Designing a minibinder against PqqD

The target is coenzyme PQQ synthesis protein D (PqqD) from Methanobacterium.

Target sequence: MNKIYDISSLVVADDVVSCNLDDEVAILNTQSGIYYGLDPIGAKIWNSLQKPCSISDLIELILEEYDVEEERFKTDLLDLVNDLKEKGLVKVNVSN

Starting binder sequence: PLSNEEVIELLKKEGKIKSEDEINAIIRLPDENGEEKEITVVIFKEEIDGEIVYRAIYIDENGEIEESYLTKKEVKELFKFYGEILKKLQ

Modelled complex:
């Protein structure tokens, strides 16, 4: 269980530029020079993270629009967020 | 170098946009040789003859403007190319 996601907000990192390309997004980490791409669901999550957003907010957003199983999506979302954090694309703000 | 606000005002003055909401991305790219000269690239989504294209406006340090039209693939290649420049300058 990853406790940090229960009490924190996520937001895109400062040194990242991105561009929406139809339903995808192109992302460049300007500190590393490494390019990344996200598919449509990842892109929707990315665009929501332009403002501080909790894991619960992201779950609600996706479940309202997509027909996905909630528990599987929670697992996939945590994997995605951990991956984005490891790549320096999002940051976590701990309120306490 | 021009701030994002100065870029937006320049583009409005030149008749390139009516609102900042039209802008899809703003990229600040250094010169390939590591000089301090910076090129600002502003990317817009447009439709021409029923096809989605991405208009890129290049703004130099003097505010001079050049334009080109890019496919989705070419925008991705632009991002990758500039990533390689950034790696070389570090």

All structures and outcomes described here are computational predictions of the binding interface, and none is measured.

Step 1 makes Y54K in the binder's third strand and G83S in its second helix, and ranks worse than the starting design. Tyr54 lies against target Leu21 and hydrogen-bonds to Asp22. Lysine keeps the Leu21 contact but bonds to the backbone of target Asn20 instead, while Ser83 gains a bond to the backbone of target Gly33. Losing the tyrosine may outweigh these gains. Neither mutation is kept.

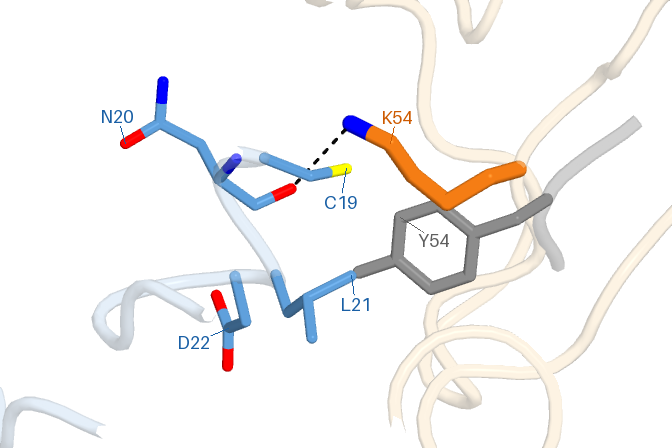
Y54K near target Asn20, Leu21 and Asp22, with the old side chain in gray, the new one in orange and target residues in blue. Dashes in these pictures mark polar contacts in a single prediction; the text counts only contacts that most of the models share.

Step 2 pairs Y54F with K72Y in the second helix and ranks far lower. The variant cannot be placed reliably on the target, so its contacts are unknown. It lacks both the Tyr54 hydroxyl and the charge with which Lys72 forms a salt bridge to target Glu24, suggesting that polar groups matter beside this acidic patch. The starting design stays.

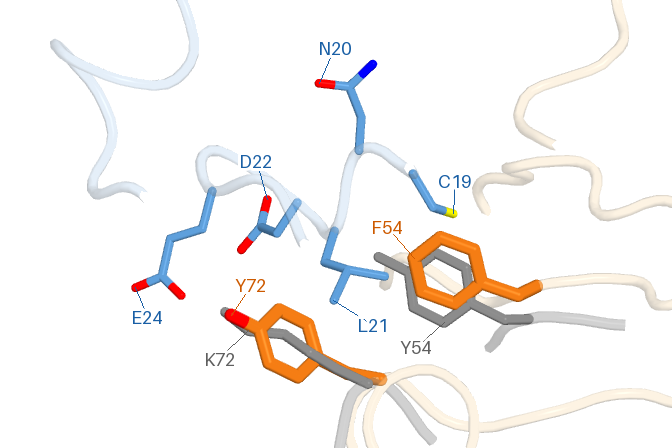
K72Y and Y54F, with target Leu21, Asp22 and Glu24.

In step 3, K45H and K72F are predicted to destabilize the complex greatly. Binder position 45, in the second strand, has no lasting contact with the target before or after. Phe72 touches target Leu21, Asp22 and Glu24 but cannot form a salt bridge, and a nonpolar ring is probably a poor neighbor for these carboxylates. Both mutations are dropped.

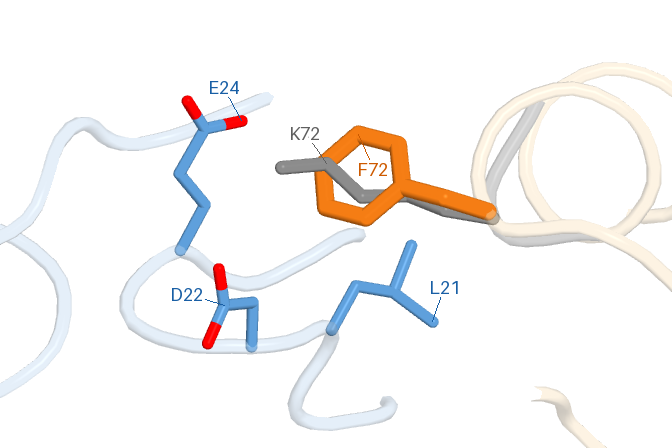
K72F beside target Leu21, Asp22 and Glu24.

Step 4 combines K45P with G83S and ranks higher, becoming the best design so far. Gly83 only grazes target Leu28 and Gly33, whereas serine, with its small hydroxyl-bearing side chain, hydrogen-bonds to the Gly33 backbone. Packing shifts too: binder Ile27 takes over target Val17 from Phe79, and binder Ile43 replaces Asn24 against target Cys19. Pro45 stays off the interface but could influence the binder's sheet, so the credit belongs to the pair. Both are carried forward.

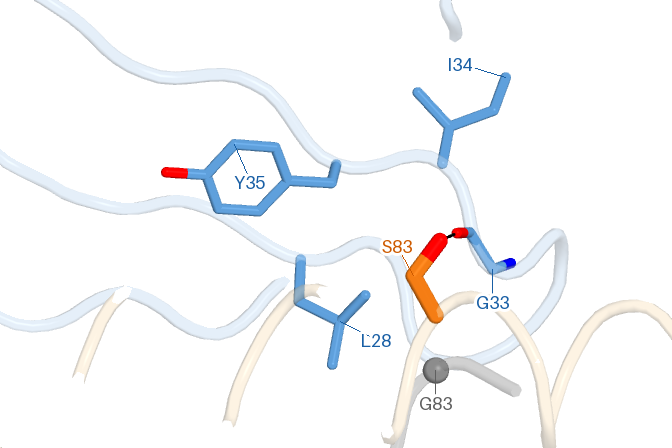
G83S with target Leu28, Gly33, Ile34 and Tyr35.

Step 5 introduces F79W and Y82F in the second helix, leaving the ranking about the same. Phe79 covers target Cys19, Ala26, Ile27, Leu28 and Tyr35. Tryptophan retains this largely hydrophobic patch and adds a hydrogen bond to the backbone of target Val17, while Phe82 meets target Leu28 more fully than tyrosine does. The larger ring appears to fit here, but the extra contacts bring no clear benefit and the pair is not kept.

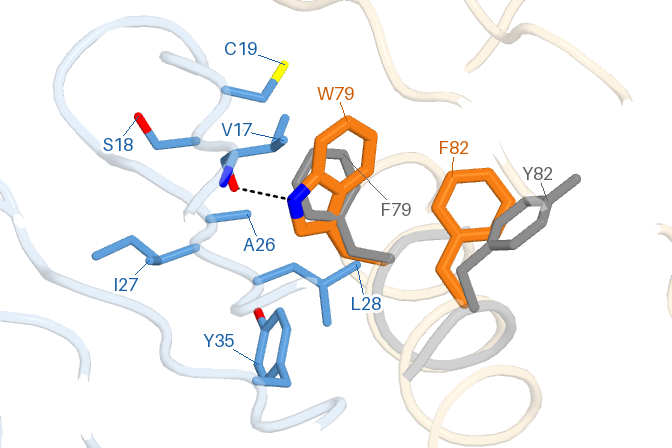
F79W and Y82F among target Val17, Cys19, Ala26, Ile27, Leu28 and Tyr35.

K76E and S83E, in step 6, are expected to hurt badly and are discarded. No dependable arrangement of the complex emerges. In the best design so far, Lys76 forms a salt bridge with target Glu24, so reversing its charge probably creates repulsion. Glutamate may also be too large, and too costly to bury, where Ser83 meets target Gly33.

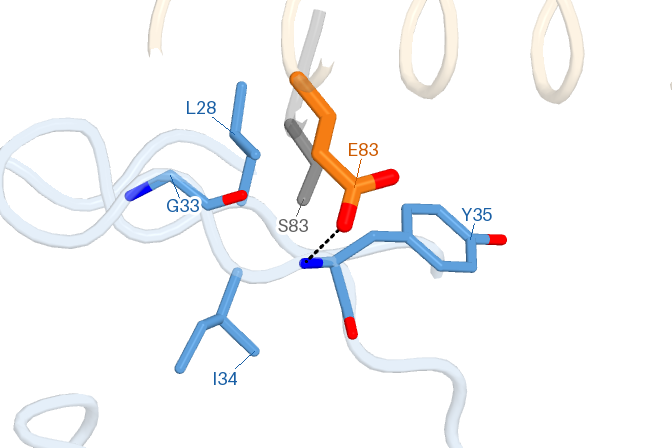
S83E with target Leu28, Gly33, Ile34 and Tyr35.

Step 7 makes K76R and K80Y in the second helix and ranks worse. Arg76 preserves the salt bridge to target Glu24 but gives up the lysine's packing against Leu21. Tyr80 only brushes target Tyr35, on which Lys80 rests. The lysines may therefore contribute through their hydrocarbon stems as well as any charge pairing, and both stay.

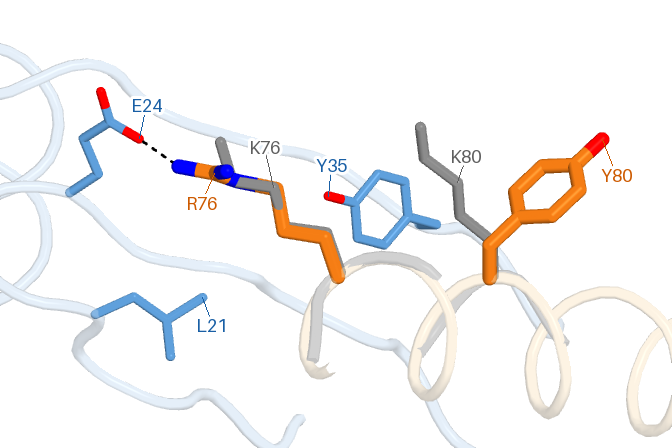
K76R and K80Y near target Leu21, Glu24 and Tyr35.

With V75I and L86I, step 8 ranks about level with the best design so far. Ile75 contacts target Leu21 as valine does, and Ile86 takes over the leucine's contacts with target Leu28, Thr30 and Gly33. These helix positions seem to tolerate a swap to isoleucine, though neither mutation is adopted.

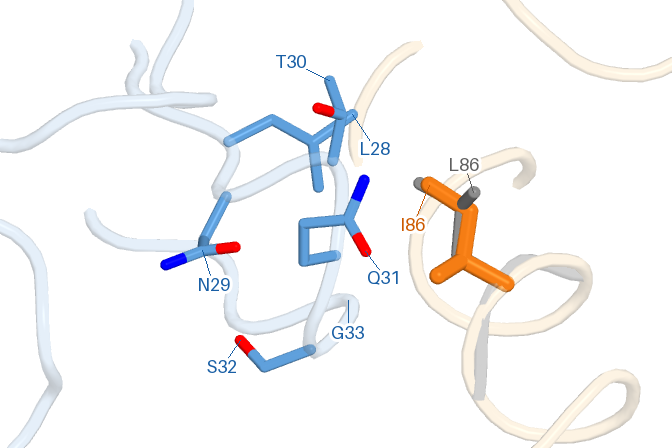
L86I beside the target stretch from Leu28 to Gly33.

Step 9 tries Y54F with K76Y, a combination predicted to destabilize the complex strongly. Phe54 still lies against target Leu21 but loses the hydrogen bond to the Asp22 backbone. Tyr76 touches target Leu21 and Ala26, and trades the salt bridge with Glu24 for a hydrogen bond. Since packing survives at both sites, the altered polar contacts are the likelier cause. The pair is rejected.

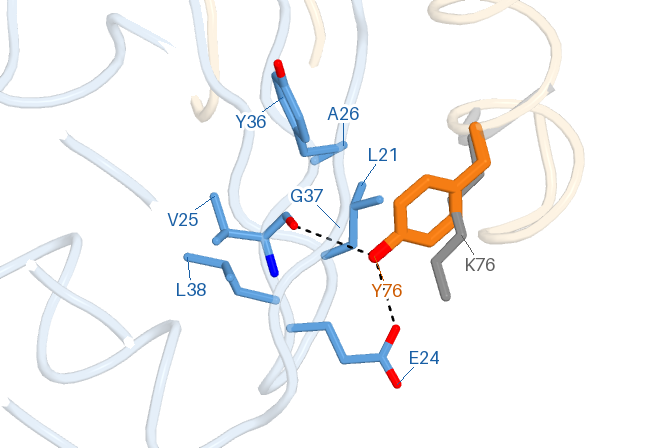
K76Y with target Leu21, Glu24 and Ala26.

In step 10, F79L and K80Q rank lower and are set aside. Of the broad target patch under Phe79, leucine reaches only Tyr35, while Gln80 maintains the lysine's contact with that same residue. The shrunken footprint at position 79 is a plausible explanation, though the lost charge at position 80 could contribute.

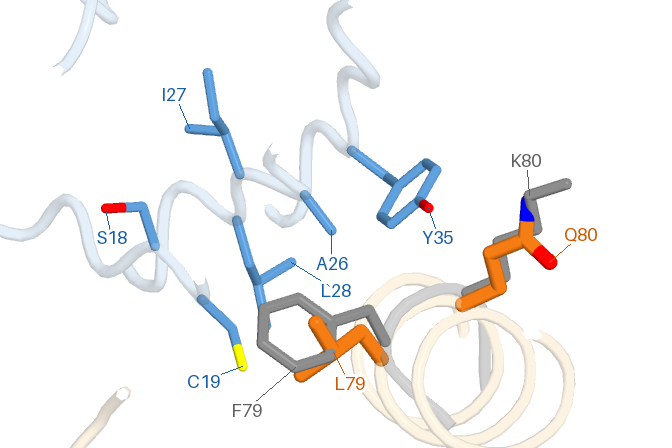
F79L and K80Q with target Cys19, Ala26, Ile27, Leu28 and Tyr35.

Step 11 joins K72L to F79W and ranks far worse. Leu72 holds on to target Leu21 but loses both the packing and the salt bridge with Glu24. Trp79 covers the phenylalanine's patch and extends to target Val17 and Ser18. Because tryptophan is tolerated in step 5, suspicion falls mainly on the removal of Lys72. Neither mutation is kept.

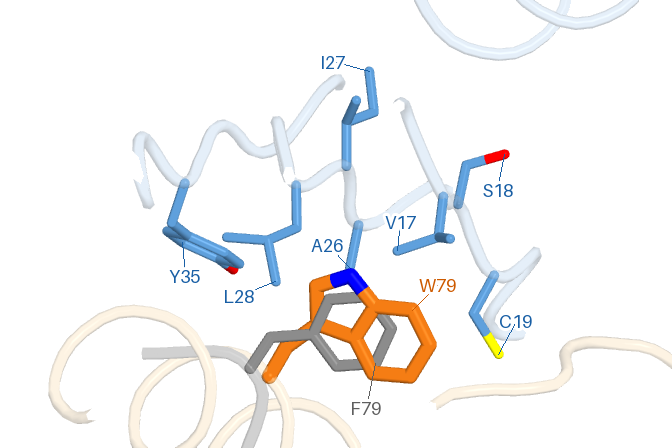
F79W near target Val17, Ser18, Cys19, Ala26 and Tyr35.

Step 12 brings in A25M in the first strand and K87I in the second helix, which together are expected to hurt. Ala25 sits against target Cys19, whereas methionine reaches Val17. Binder Ile27 loses its own contact with Val17, and binder Asn24 loses its hydrogen bond to the backbone of target Asn20. Ile87 touches target Gly33 just as lysine does. The longer side chain at 25 may shift how the strand meets the target. Both mutations are dropped.

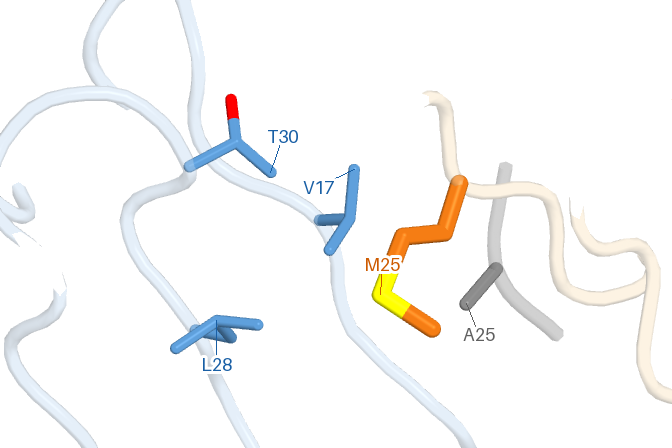
A25M with target Val17, Leu28 and Thr30, the old binder overlaid on the new pose.

N24D and K80P make up step 13, which ranks far lower and is discarded. The prediction gives no trustworthy placement, so any explanation rests on chemistry. Proline is likely to distort the second helix where Lys80 meets target Tyr35. Aspartate lacks the amide with which binder Asn24 can donate a hydrogen bond to the backbone of target Asn20.

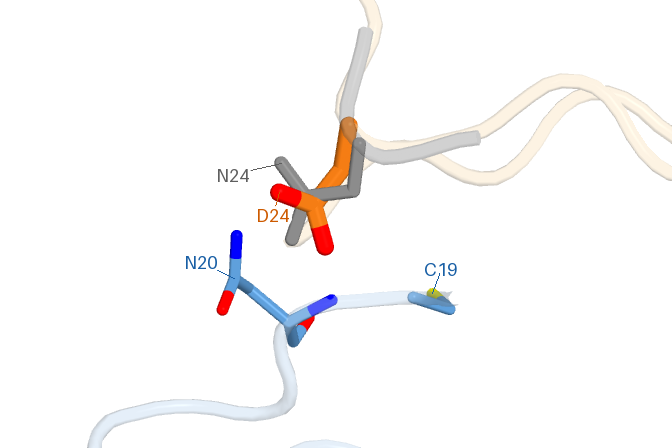
N24D near target Cys19 and Asn20, with the variant overlaid on the earlier design's pose.

Step 14 makes P1S at the binder's amino terminus and R28N in its first strand, and is predicted to stabilize the complex. Position 1 has no persistent target contact as either residue, and both Arg28 and Asn28 only skim target Thr30. The contacts do not explain the gain. Both mutations join K45P and G83S in the best design so far.

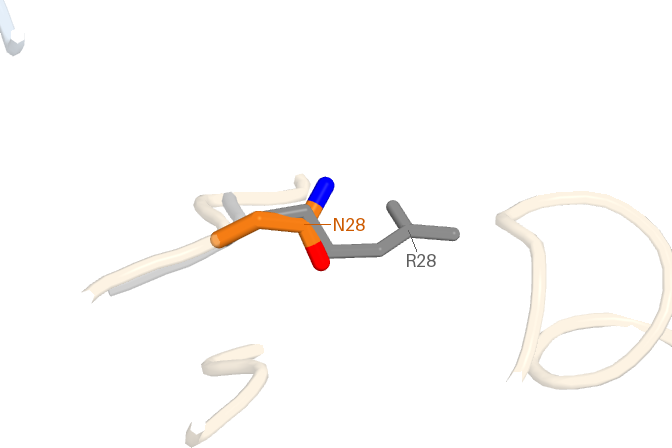
R28N, with no target residue close enough to be drawn.

Step 15 tests D21E in a binder loop and I52K in the third strand, and the ranking is essentially unchanged. Binder position 21 stays away from the interface. Lys52 forms a salt bridge with target Asp22 where isoleucine has no regular contact, and binder Tyr54 and Lys72 also gain polar contacts with Asp22. The cost of taking these groups out of water may cancel the benefit. The pair is not carried forward.

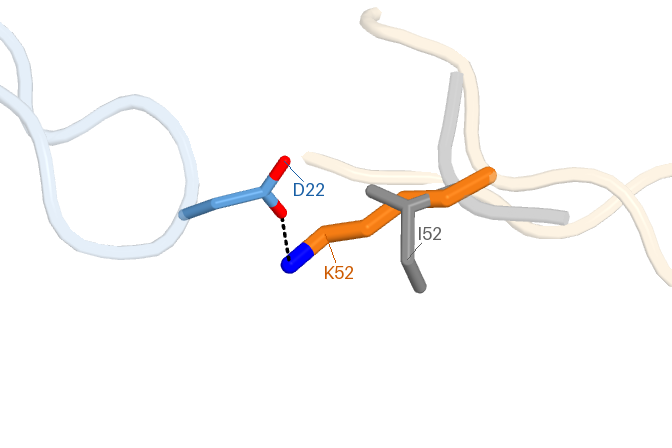
I52K and target Asp22.

In step 16, A25M and F79W together rank much worse. Met25 again exchanges target Cys19 for Val17, while Trp79 keeps the phenylalanine's contacts and adds target Ser18. Two enlarged side chains near the same target strand may crowd each other, although the contacts alone do not account for so large a drop. Ala25 and Phe79 remain.

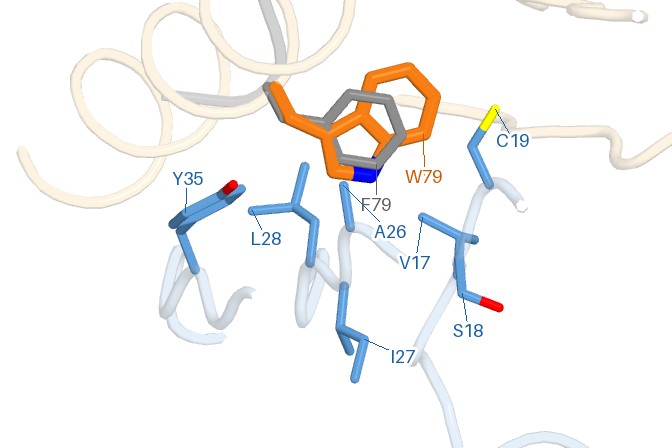
F79W with target Val17, Ser18, Cys19, Leu28 and Tyr35.

Step 17, E14K in the first helix with F44V in the second strand, is expected to make little difference. Neither binder position engages the target consistently before or after, which fits the result. Binder Phe79 loses its contact with target Ile27 at no evident cost. The best design so far is unchanged.

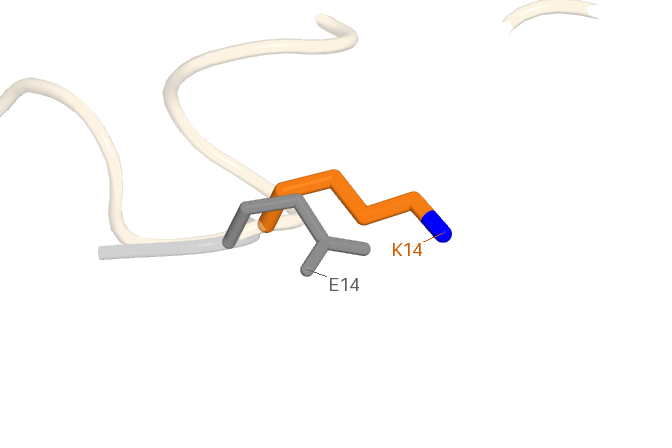
E14K, with no target residue near enough to appear.

Step 18 makes V75L and K80M, which are predicted to destabilize the complex markedly. Leu75 adds target Cys19 to the valine's contact with Leu21, and Met80 stays on target Tyr35. Elsewhere, binder Ile27, Ile43 and Lys72 lose their packing against target Val17, Cys19 and Glu24, respectively, even as polar contacts with Asp22 appear. Leucine may displace its neighbors, or the charge of Lys80 may matter. Neither mutation is kept.

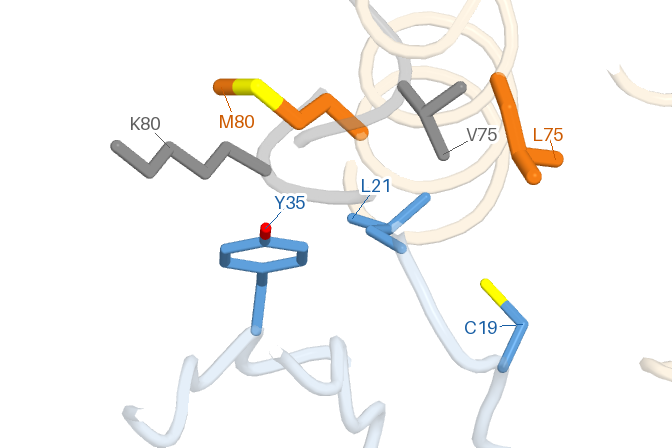
V75L and K80M beside target Cys19, Leu21 and Tyr35.

The best design overall is the one from step 14, carrying P1S, R28N, K45P and G83S. It ranks better than the starting design, and its interface is predicted with confidence.

Final binder sequence: SLSNEEVIELLKKEGKIKSEDEINAIINLPDENGEEKEITVVIFPEEIDGEIVYRAIYIDENGEIEESYLTKKEVKELFKFYSEILKKLQ

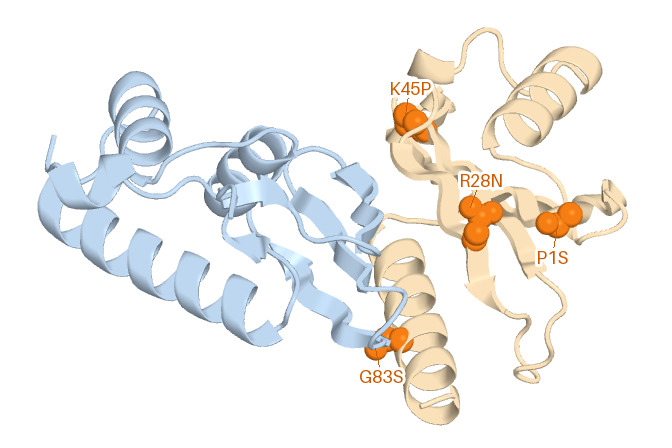
The whole final complex, with the target in pale blue, the binder in pale orange and side chains that differ from the start as orange spheres.

The predictions favor a binder that covers the target's hydrophobic strand residues and meets the neighboring acidic patch with polar groups. Since every step changes two residues, the preferences at single positions are inferences. At the acidic patch, they point to binder Lys72 and Lys76, which both lie on target Leu21 and pair with Glu24, and to Tyr54, which bonds to the backbone of target Asp22. At the center, they favor a large aromatic at binder position 79 over target Cys19, Ala26, Ile27, Leu28 and Tyr35. Phenylalanine is enough, and tryptophan shows no advantage.

Around this core, the favored binder residues are a small Ala25 against target Cys19, Asn24 and Ser83 bonding to the target backbone at Asn20 and Gly33, and Lys80 on target Tyr35. Valine or isoleucine suits binder position 75, and leucine or isoleucine suits 86. The predictions argue against removing or reversing the charges facing Glu24, replacing Tyr54 or Lys80, shrinking position 79, enlarging position 25, and putting leucine at 75, glutamate at 83 or proline within the contact helix. Extra contacts alone are not expected to help, particularly when they come at the expense of existing ones.